# Tuning a minibinder against a Spirosoma DUF5675 protein

The starting design is a 71-residue helical minibinder. Its second helix and the loop leading into its third rest against the target, a DUF5675 family protein from Spirosoma.

Target sequence: MNIQIIRFQKGTESTLSKVVVDNVVKGYVLEDTDRGLMNTMSLSEISQIKKKNRTAIPSGRYQLKLTHSTRFNKLMPELLNVPGFGGIRIHPGNYVTDTEGCLLPGLSFNKDANGYLRVWESRKLYDSLLSDIRAAVKRNEAIYCELIRQYQL

Starting binder: VKRIEEIDFRGDREVNRLADEFLAAHGDHGRRERIERRILDHIDRRYGREFDIRRQRPDIQDLVELIERQR

Folding the sequences together gives this model.
């Protein structure tokens, strides 16, 4: 199972992506500011660029697994081996937070007059993505999540 | 610091009224966004010593449903 997160729009302190599951467009993902990190960078390079709690995770391909979240007391999607980041999850939410680098799904978005992005119906898309992930786990399939950049040229 | 699920909203008339207004504004994102800001501002003012809404900002639909389920 392959999840693509295609970064296509920048907000004031956020990044908007399309989310595609096995070539099916599912909706959008909201992240912190994309500062050009790549998972081929060293931890030192990432540390020099990263702003604590305000930086999107490096672009690249990550394995995804369901892992236990102590915060939510349930199994939730986690991206593994994200250099310079810990506990990176797909989870419901409408705005980026002071927490680092998580992926916020939503069926629609809007941008305010100051350029701040938000998503709507985050729970609904999250439940759909979680259903797809659970089905892949039941089939014993590896799950990969790839973050790529396709900003307007 | 508490989790949002540990806060008892049942005696809070204002947040319960705002949750009802949010539900009634189905399909109106502009109105829902204004109500959301009022909910979050109210929680920060009343519960800010127990819960840091800025660091644990929940999905608004989940928050409204939590408030509703406690009734």
């Amino acid at each position: 199972m392959n999840i693509q997160i295609i970064r296509f729009q920048k907000g004031t302190e956020s990044t908007l992506s399309k989310v595609v599951v096995d070539n099916v467009v599912k909706g959008y993902v909201l992240e912190d500011t994309d500062r050009g990190l790549m998972n081929t960078m060293s931890l030192s390079e990432i540390s020099q660029i990263k702003k604590k709690n305000r930086t999107a995770i490096p672009s690249g391909r990550y394995q995804l697994k369901l892992t236990h979240s102590t915060r939510f007391n349930k199994l939730m999607p986690e991206l593994l081996n994200v250099p310079g980041f810990g506990g990176i999850r797909i989870h419901p939410g409408n705005y980026v937070t002071d927490t680092e680098g998580c992926l916020l799904p939503g069926l629609s978005f809007n941008k305010d007059a100051n350029g701040y992005l938000r998503v709507w119906e985050s729970r609904k898309l999250y439940d759909s993505l979680l259903s797809d992930i659970r089905a892949a786990v039941k089939r014993n399939e590896a799950i990969y999540c790839e973050l790529i950049r396709q900003y307007q040229l | 610091v508490k989790r949002i699920e540990e806060i008892d909203f049942r005696g809070d008339r204002e947040v319960n009224r705002l949750a009802d207004e949010f539900l009634a504004a189905h399909g109106d994102h502009g109105r829902r966004e204004r109500i959301e800001r009022r909910i979050l501002d109210h929680i920060d003012r009343r519960y800010g010593r127990e819960f840091d809404i800025r660091r644990q900002r929940p999905d608004i639909q989940d928050l409204v449903e939590l408030i509703e389920r406690q009734r």

From helix 2, the binder's His29, Arg32 and Glu33 lie against target Trp120. Glu33 also hydrogen-bonds to target Tyr95, and Glu36 forms a salt bridge with target Arg118. In the binder's loop, Arg55, Arg57 and Asp59 touch target Asp98, Tyr95 and Pro92, respectively. Binder Asp59 and the backbone of Ile60 hydrogen-bond to target Asn94, while binder Asp62 pairs with target Arg123.

All structures and binding effects here are model predictions, and experiments might show something different. Each candidate makes replacements in the binder and is compared with the running best, initially the starting design.

## 1. Position 60

Q: What does p.Ile60Met do at the start of helix 3?

A: Predicted binding is sharply reduced. Binder Ile60 hydrogen-bonds to target Asn94 through its backbone, and with methionine the binder has no reliable placement. Methionine could make the same bond, so that contact does not explain the loss. Isoleucine's branched shape may help hold the backbone in position.

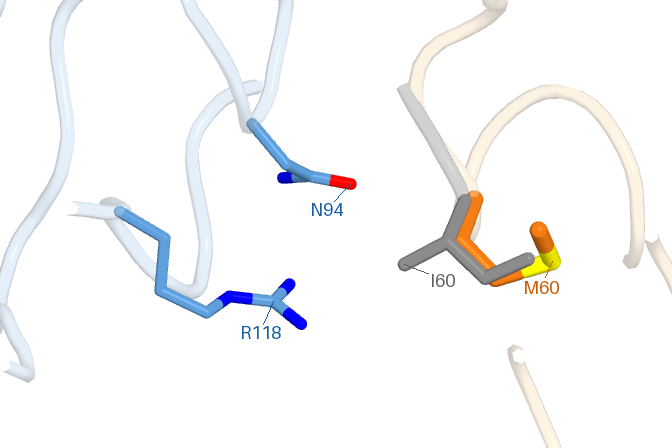
The p.Ile60Met site, with the old side chain in gray, the new one in orange, and target Asn94 and Arg118 in blue. These views use one predicted model apiece and draw its polar contacts as dashes; the text follows the consensus of the predictions, so the two can differ.

## 2. Position 36

Q: How does p.Glu36Leu fare in helix 2?

A: It is predicted to be highly damaging. Binder Glu36 offers a carboxylate to the positive side chain of target Arg118. Leucine cannot form that salt bridge, a likely reason that no convincing complex emerges.

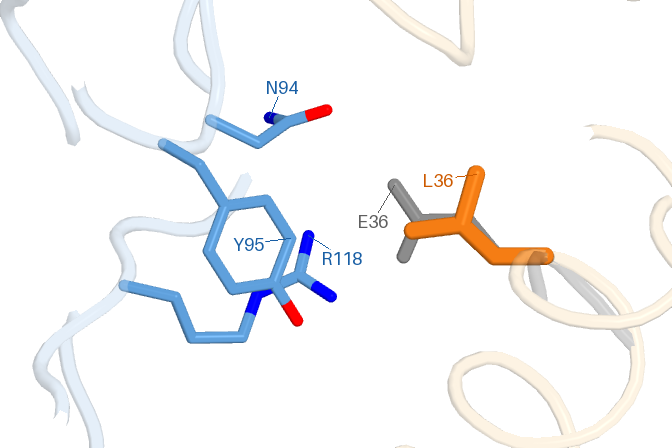
The p.Glu36Leu replacement laid onto the earlier pose, with target Asn94, Tyr95 and Arg118.

## 3. Positions 59 and 60

Q: What follows from p.Asp59Glu and p.Ile60Val, where the loop meets helix 3?

A: Computed binding goes down steeply. In the running best, both binder residues hydrogen-bond to target Asn94, and Asp59 also rests on target Pro92. The candidate's position is uncertain. Glutamate keeps the charge and valine the branching, so side-chain length may matter here, though their effects cannot be separated.

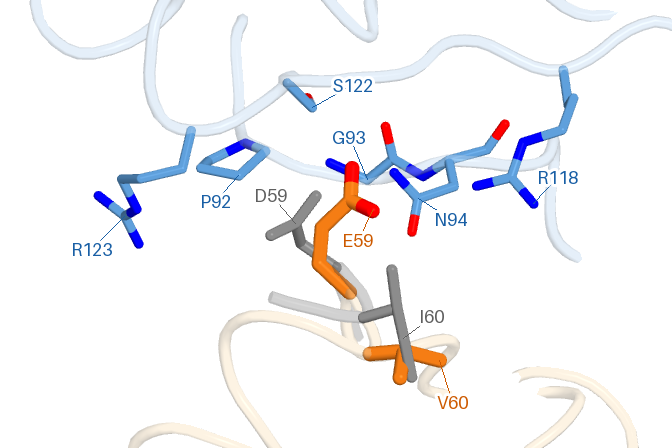
The p.Asp59Glu and p.Ile60Val replacements on the earlier pose, with target Pro92, Asn94 and Arg123.

## 4. Positions 8 and 29

Q: What happens with p.Asp8Ser in an early loop and p.His29Phe in helix 2?

A: The pair is predicted to be strongly deleterious. Binder Asp8 has no lasting target contact, whereas His29 lies against target Trp120. Phenylalanine keeps a ring but lacks histidine's polar nitrogens, which could be why the docking becomes unreliable. Neither replacement is tested alone.

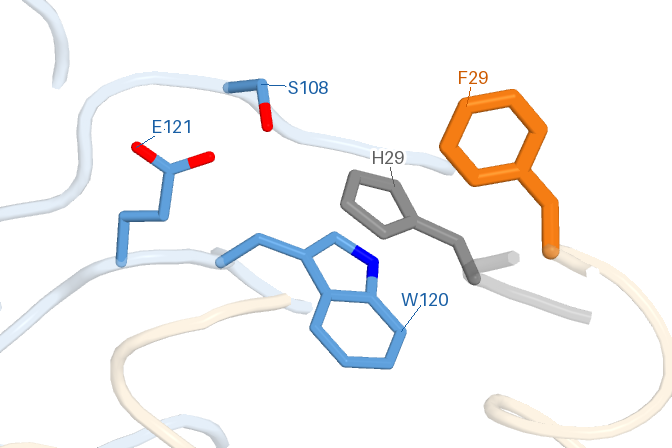
The p.His29Phe replacement on the earlier pose, with target Ser108, Trp120 and Glu121.

## 5. Position 57

Q: What is the effect of p.Arg57Ile in the loop before helix 3?

A: Predicted binding is improved, and this candidate becomes the running best. Binder Arg57 leans on target Tyr95, but isoleucine makes no persistent target contact, and the whole binder shifts. Its Phe22 now meets target Trp120, while its His29 touches target Asn110 and its Glu33 hydrogen-bonds there. Binder Glu33 gives up target Tyr95, and binder Asp59 leaves target Pro92. The benefit seems indirect, perhaps arising from the new seating.

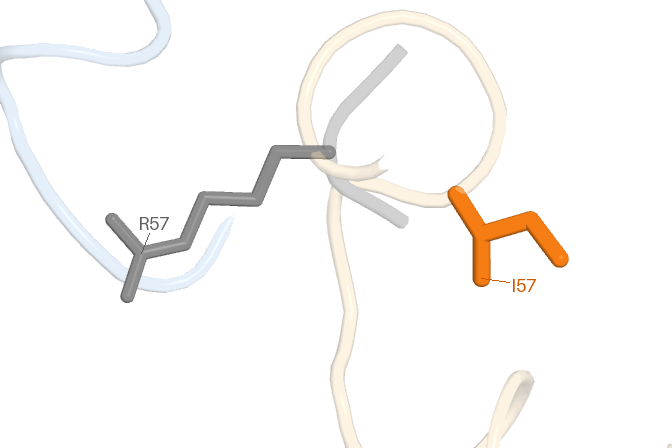
The p.Arg57Ile replacement, with the old binder laid onto the new pose and no target residue close enough to draw.

## 6. Positions 29 and 56

Q: How do p.His29Pro in helix 2 and p.Gln56Lys in the following loop fare?

A: Predicted binding is greatly reduced. Binder His29 now hydrogen-bonds to target Ser108 and nestles against target Asn110 and Trp120, while binder Gln56 has no regular partner. The candidate finds no dependable position. Proline removes the polar ring and can disrupt a helix, making it the likelier, but unproven, cause.

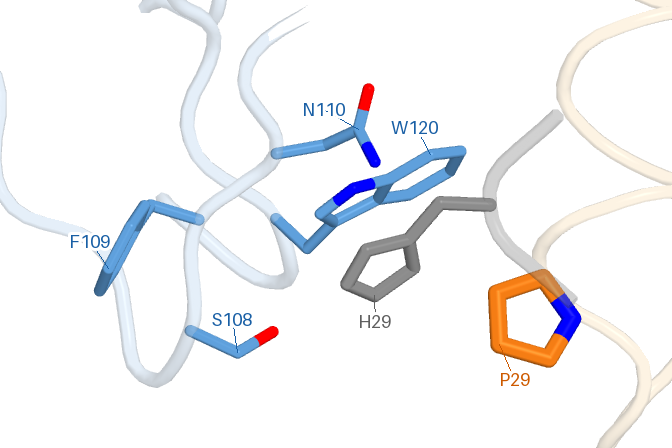
The p.His29Pro replacement, with target Ser108, Asn110 and Trp120.

## 7. Positions 33 and 55

Q: What comes of p.Glu33Met in helix 2 with p.Arg55Lys in the following loop?

A: The combination is predicted to be advantageous, and both replacements enter the running best. Binder Glu33 hydrogen-bonds to target Asn110 and touches target Arg118 and Trp120; methionine keeps only the Trp120 contact, which suits its nonpolar chain. Binder Arg55 presses its positive charge close to target Arg71, whereas Lys55 hydrogen-bonds to that residue through its own backbone. Eased repulsion may help, but lysine is also positive, and either replacement could be responsible.

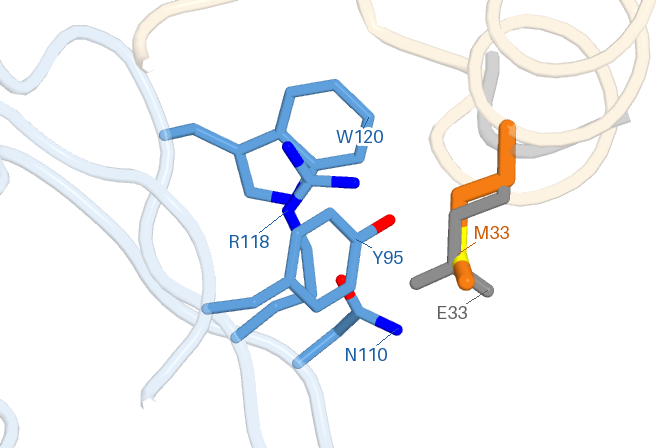
The p.Glu33Met replacement, with target Asn110, Arg118 and Trp120.

## 8. Position 23

Q: What does p.Leu23Val do in helix 1?

A: Computed binding goes down by a wide margin. Binder Leu23 has no sustained contact with the target, so the contacts do not explain why the placement becomes uncertain. Valine is smaller and less suited to helices, and may disturb the binder's own fold.

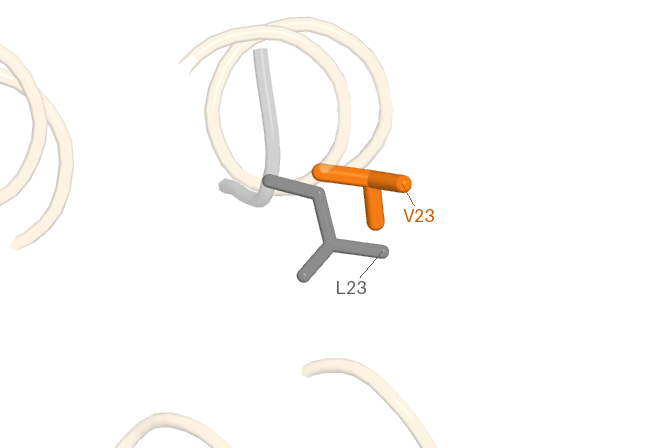
The p.Leu23Val replacement, with no target residue near enough to draw.

## 9. Positions 32, 59 and 60

Q: What results from combining p.Arg32Thr, p.Asp59Arg and p.Ile60Lys?

A: The set is predicted to be severely damaging. In the running best, binder Arg32 lies on target Trp120, and binder Asp59 and Ile60 bond to target Asn94. Asp59 also hydrogen-bonds to the backbone of target Ser122 and Arg123. No trustworthy arrangement remains. Threonine has less reach, and the new positive charges could repel target Arg123, so several causes are plausible.

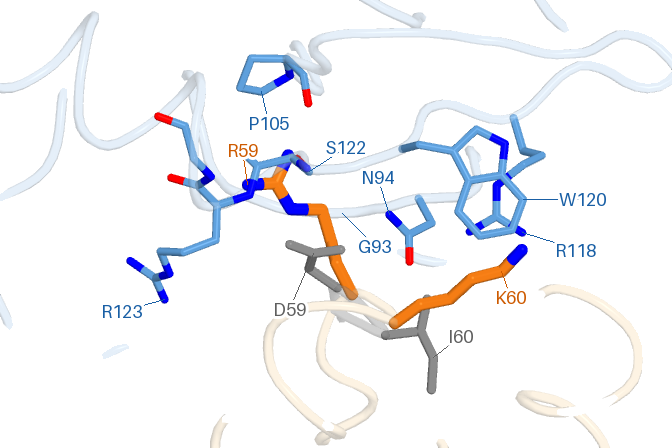
The p.Asp59Arg and p.Ile60Lys replacements on the earlier pose, with target Asn94, Ser122 and Arg123.

## 10. Positions 8, 33 and 61

Q: How does the binder respond to p.Asp8Ser, p.Met33Glu and p.Gln61Asp?

A: Computed binding goes up, and the running best takes on all three. Binder position 8 stays clear of the target. Like methionine, the restored Glu33 touches target Trp120, but it also hydrogen-bonds to the backbone of target Ala113 and sits against target Asp112 despite their matching charges. In helix 3, binder Asp61 grazes target Glu121 and Ser122, where Gln61 has no consistent contact.

Elsewhere, binder His29 bonds to target Ser108 again and binder Asp59 returns to target Pro92. Binder Glu36, Pro58 and Asp59 lose links to target Tyr95, Pro92 and the Ser122 backbone, respectively. No single replacement can be credited, though Ser8's presence here points suspicion toward p.His29Phe in candidate 4.

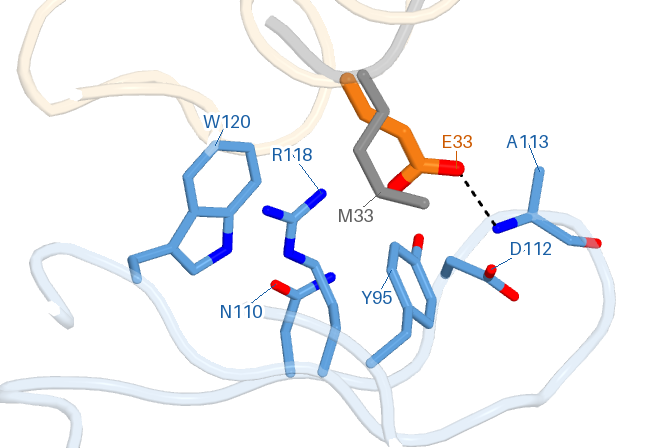
The p.Met33Glu replacement, with target Asp112, Ala113 and Trp120.

## 11. Positions 26 and 36

Q: What do p.His26Met, in the loop before helix 2, and p.Glu36Lys do together?

A: Predicted binding is drastically reduced. Binder His26 only brushes target Glu121, while binder Glu36 holds the salt bridge to target Arg118. The candidate cannot be placed with confidence. Lysine would set a positive charge against that arginine, probably the main problem given candidate 2.

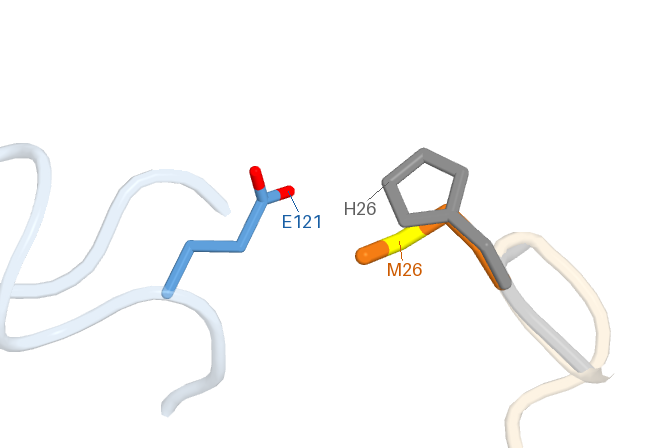
The p.His26Met replacement on the earlier pose, with target Glu121.

## 12. Positions 55, 56 and 67

Q: What is the outcome of p.Lys55Arg and p.Gln56Glu in the loop, with p.Ile67Leu in helix 3?

A: They are predicted to be about neutral, and the running best stays. Binder Arg55 keeps lysine's backbone hydrogen bond to target Arg71, so that bond does not require lysine. Binder Glu56 gains a faint touch on target Phe72, and position 67 remains off the interface. Binder His29 loses target Ser108 and Asn110, and binder Asp59 loses the target Arg123 backbone, suggesting that these contacts are dispensable or compensated.

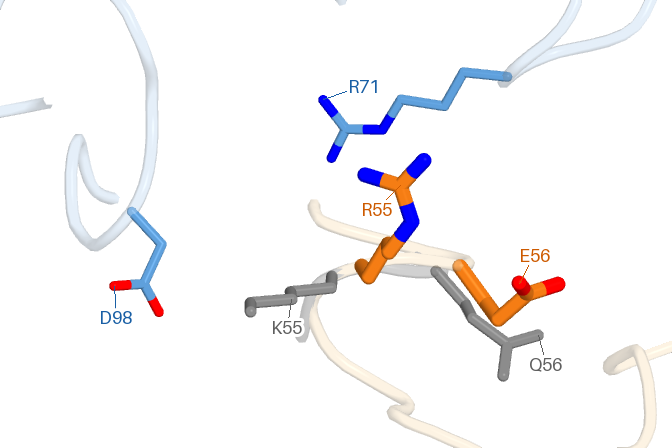
The p.Lys55Arg and p.Gln56Glu replacements, with target Arg71 and Asp98.

## 13. Positions 33, 59 and 61

Q: How do p.Glu33Lys, p.Asp59Leu and p.Asp61Ala fare?

A: Together they are predicted to be highly deleterious. Lysine at binder position 33 might suit target Asp112, but gives up glutamate's way of bonding to the target Ala113 backbone. Leucine cannot reproduce binder Asp59's hydrogen bonds to target Asn94 and the Arg123 backbone, and alanine replaces the lightly engaged binder Asp61. Any of these might contribute to the unresolved docking.

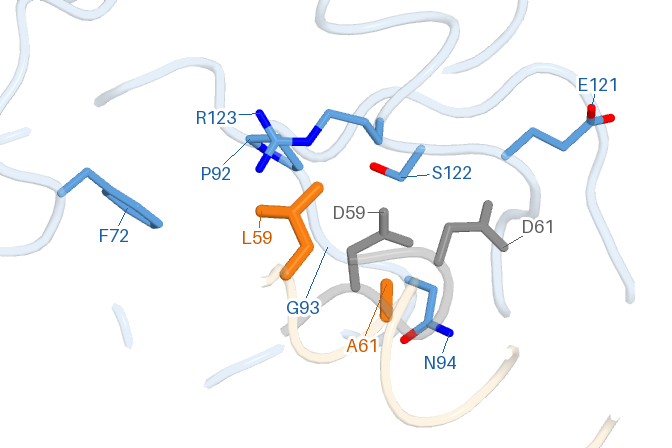
The p.Asp59Leu and p.Asp61Ala replacements, with target Pro92, Asn94, Glu121 and Arg123.

## 14. Position 3

Q: What does p.Arg3Lys do near the binder's N-terminus?

A: Predicted binding is essentially unchanged, so the replacement is not kept. Binder Arg3 just skims target Arg71, and lysine has no stable contact. This glancing encounter between positive residues appears to matter little.

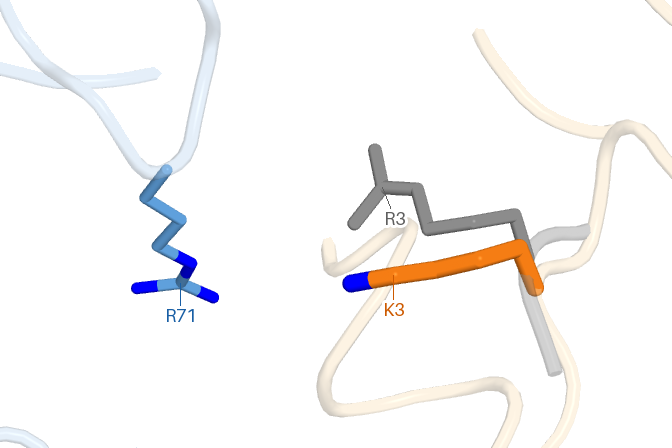
The p.Arg3Lys replacement, with target Arg71.

## 15. Positions 33, 36 and 55

Q: What follows from p.Glu33Leu, p.Glu36Met and p.Lys55Gln?

A: Computed binding goes down heavily. The nonpolar side chains cannot supply binder Glu33's hydrogen bond to target Ala113 or binder Glu36's salt bridge to target Arg118, and no credible pose forms. Glutamine could in principle keep binder Lys55's backbone bond to target Arg71. Since candidate 7 accommodates a nonpolar residue at 33, position 36 is the stronger suspect.

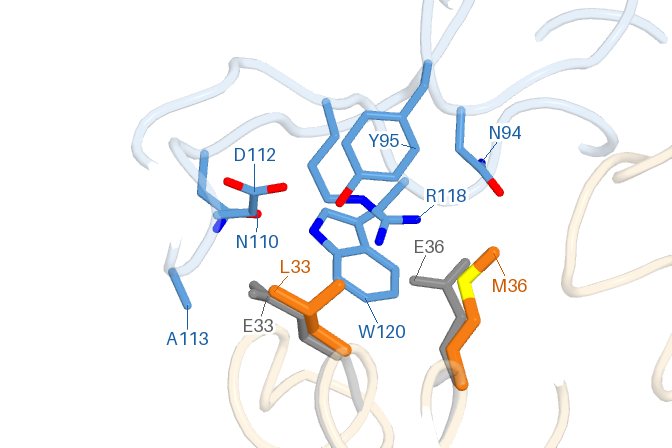
The p.Glu33Leu and p.Glu36Met replacements on the earlier pose, with target Ala113, Arg118 and Trp120.

## 16. Positions 36 and 58

Q: What happens with p.Glu36Trp in helix 2 and p.Pro58Leu in the following loop?

A: This pairing is predicted to be very damaging. Binder Pro58 rests on target Gly93 and shares a backbone-to-backbone hydrogen bond with target Asn94. Leucine may loosen that loop, while tryptophan puts an uncharged bulk in place of the binder's acidic partner for target Arg118. Either could leave the binder without a settled position.

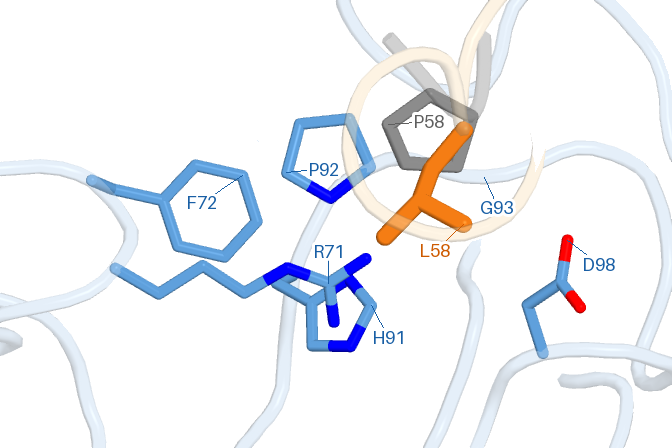
The p.Pro58Leu replacement, with target His91, Pro92 and Gly93.

## 17. Positions 4 and 58

Q: What is the effect of p.Ile4Phe, near the N-terminus, with p.Pro58Lys?

A: Predicted binding is much reduced. Neither residue at binder position 4 engages the target. Binder Lys58 keeps the backbone bond to target Asn94, but loses proline's fit against target Gly93 and brings a positive charge near target Arg71. Binder Glu33 moves from target Asp112 and Ala113 to Asn110 and Arg118, and binder Asp59 gains packing on target Asn94. Losing proline's compact, rigid ring plausibly hurts, although Phe4 could also affect the fold.

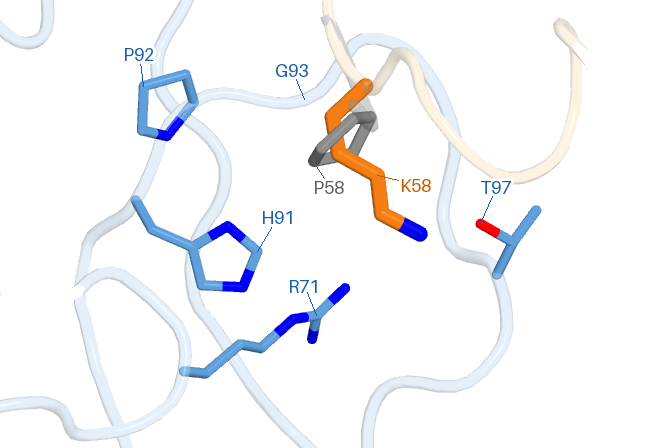
The p.Pro58Lys replacement, with target Arg71, Pro92 and Gly93.

## 18. Positions 32, 36 and 60

Q: How do p.Arg32Trp, p.Glu36Gln and p.Ile60Ser fare?

A: Computed binding goes down markedly. The replaced binder residues contact target Trp120, Arg118 and Asn94, respectively, and the candidate has no well-defined placement. Glutamine keeps glutamate's shape without its charge, which fits a need for the salt bridge. However, tryptophan's bulk and serine's small size could contribute too.

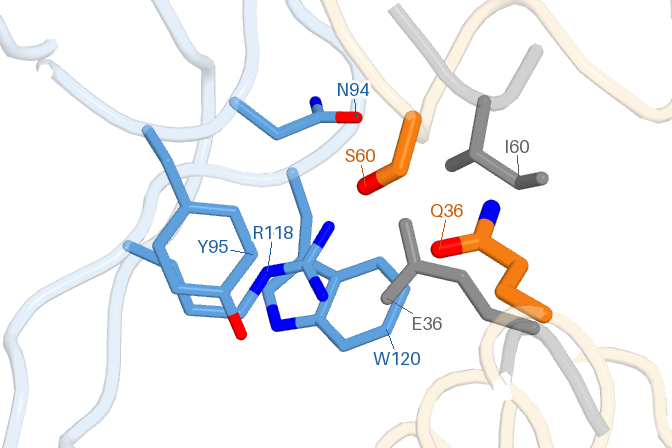
The p.Ile60Ser and p.Glu36Gln replacements on the earlier pose, with target Asn94, Arg118 and Trp120.

## The overall best design

Candidate 10 is the overall best, with a confidently modelled interface and predicted binding far better than at the start. It carries p.Asp8Ser, p.Arg55Lys, p.Arg57Ile and p.Gln61Asp, with position 33 back to glutamate.

Final binder: VKRIEEISFRGDREVNRLADEFLAAHGDHGRRERIERRILDHIDRRYGREFDIRKQIPDIDDLVELIERQR

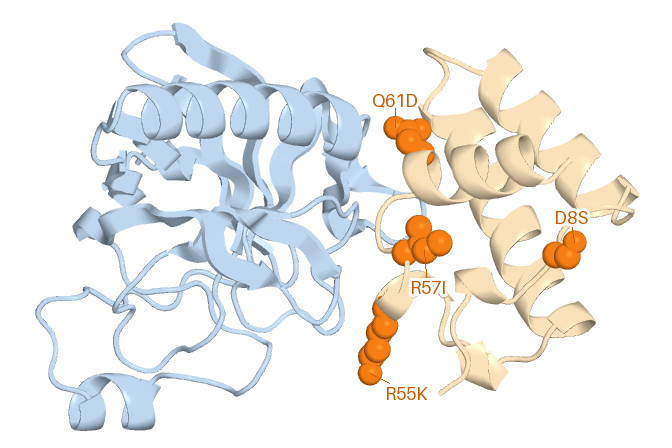
The final complex, with the target in pale blue, the binder in pale orange, and side chains that differ from the start as orange spheres.

## What this target wants

The predictions favor covering target Trp120 with binder Phe22, His29, Arg32 and Glu33, whose rings and long side chains suit its flat face. Position 33 has some latitude, since glutamate and methionine each appear in an improved candidate. Position 36 appears to need an acid facing target Arg118: every candidate that removes it fares far worse.

Around target Asn94, the predictions favor a rigid Pro58, a short, acidic Asp59 and a branched, nonpolar Ile60 in the binder, followed by Asp62 to pair with target Arg123. Binder Arg54 rests on target Tyr95, and either lysine or arginine at 55 can offer its backbone to target Arg71. Isoleucine is favored over arginine at 57, apparently through its effect on the pose.

The changes to avoid, on these predictions, are removing the charge at binder position 36, swapping Ile60 even for methionine, and shrinking Leu23 to valine. Altering binder His29, Arg32, Pro58 or Asp59, or putting positive charges near the target's arginines, also looks risky, though that evidence comes only from combined replacements.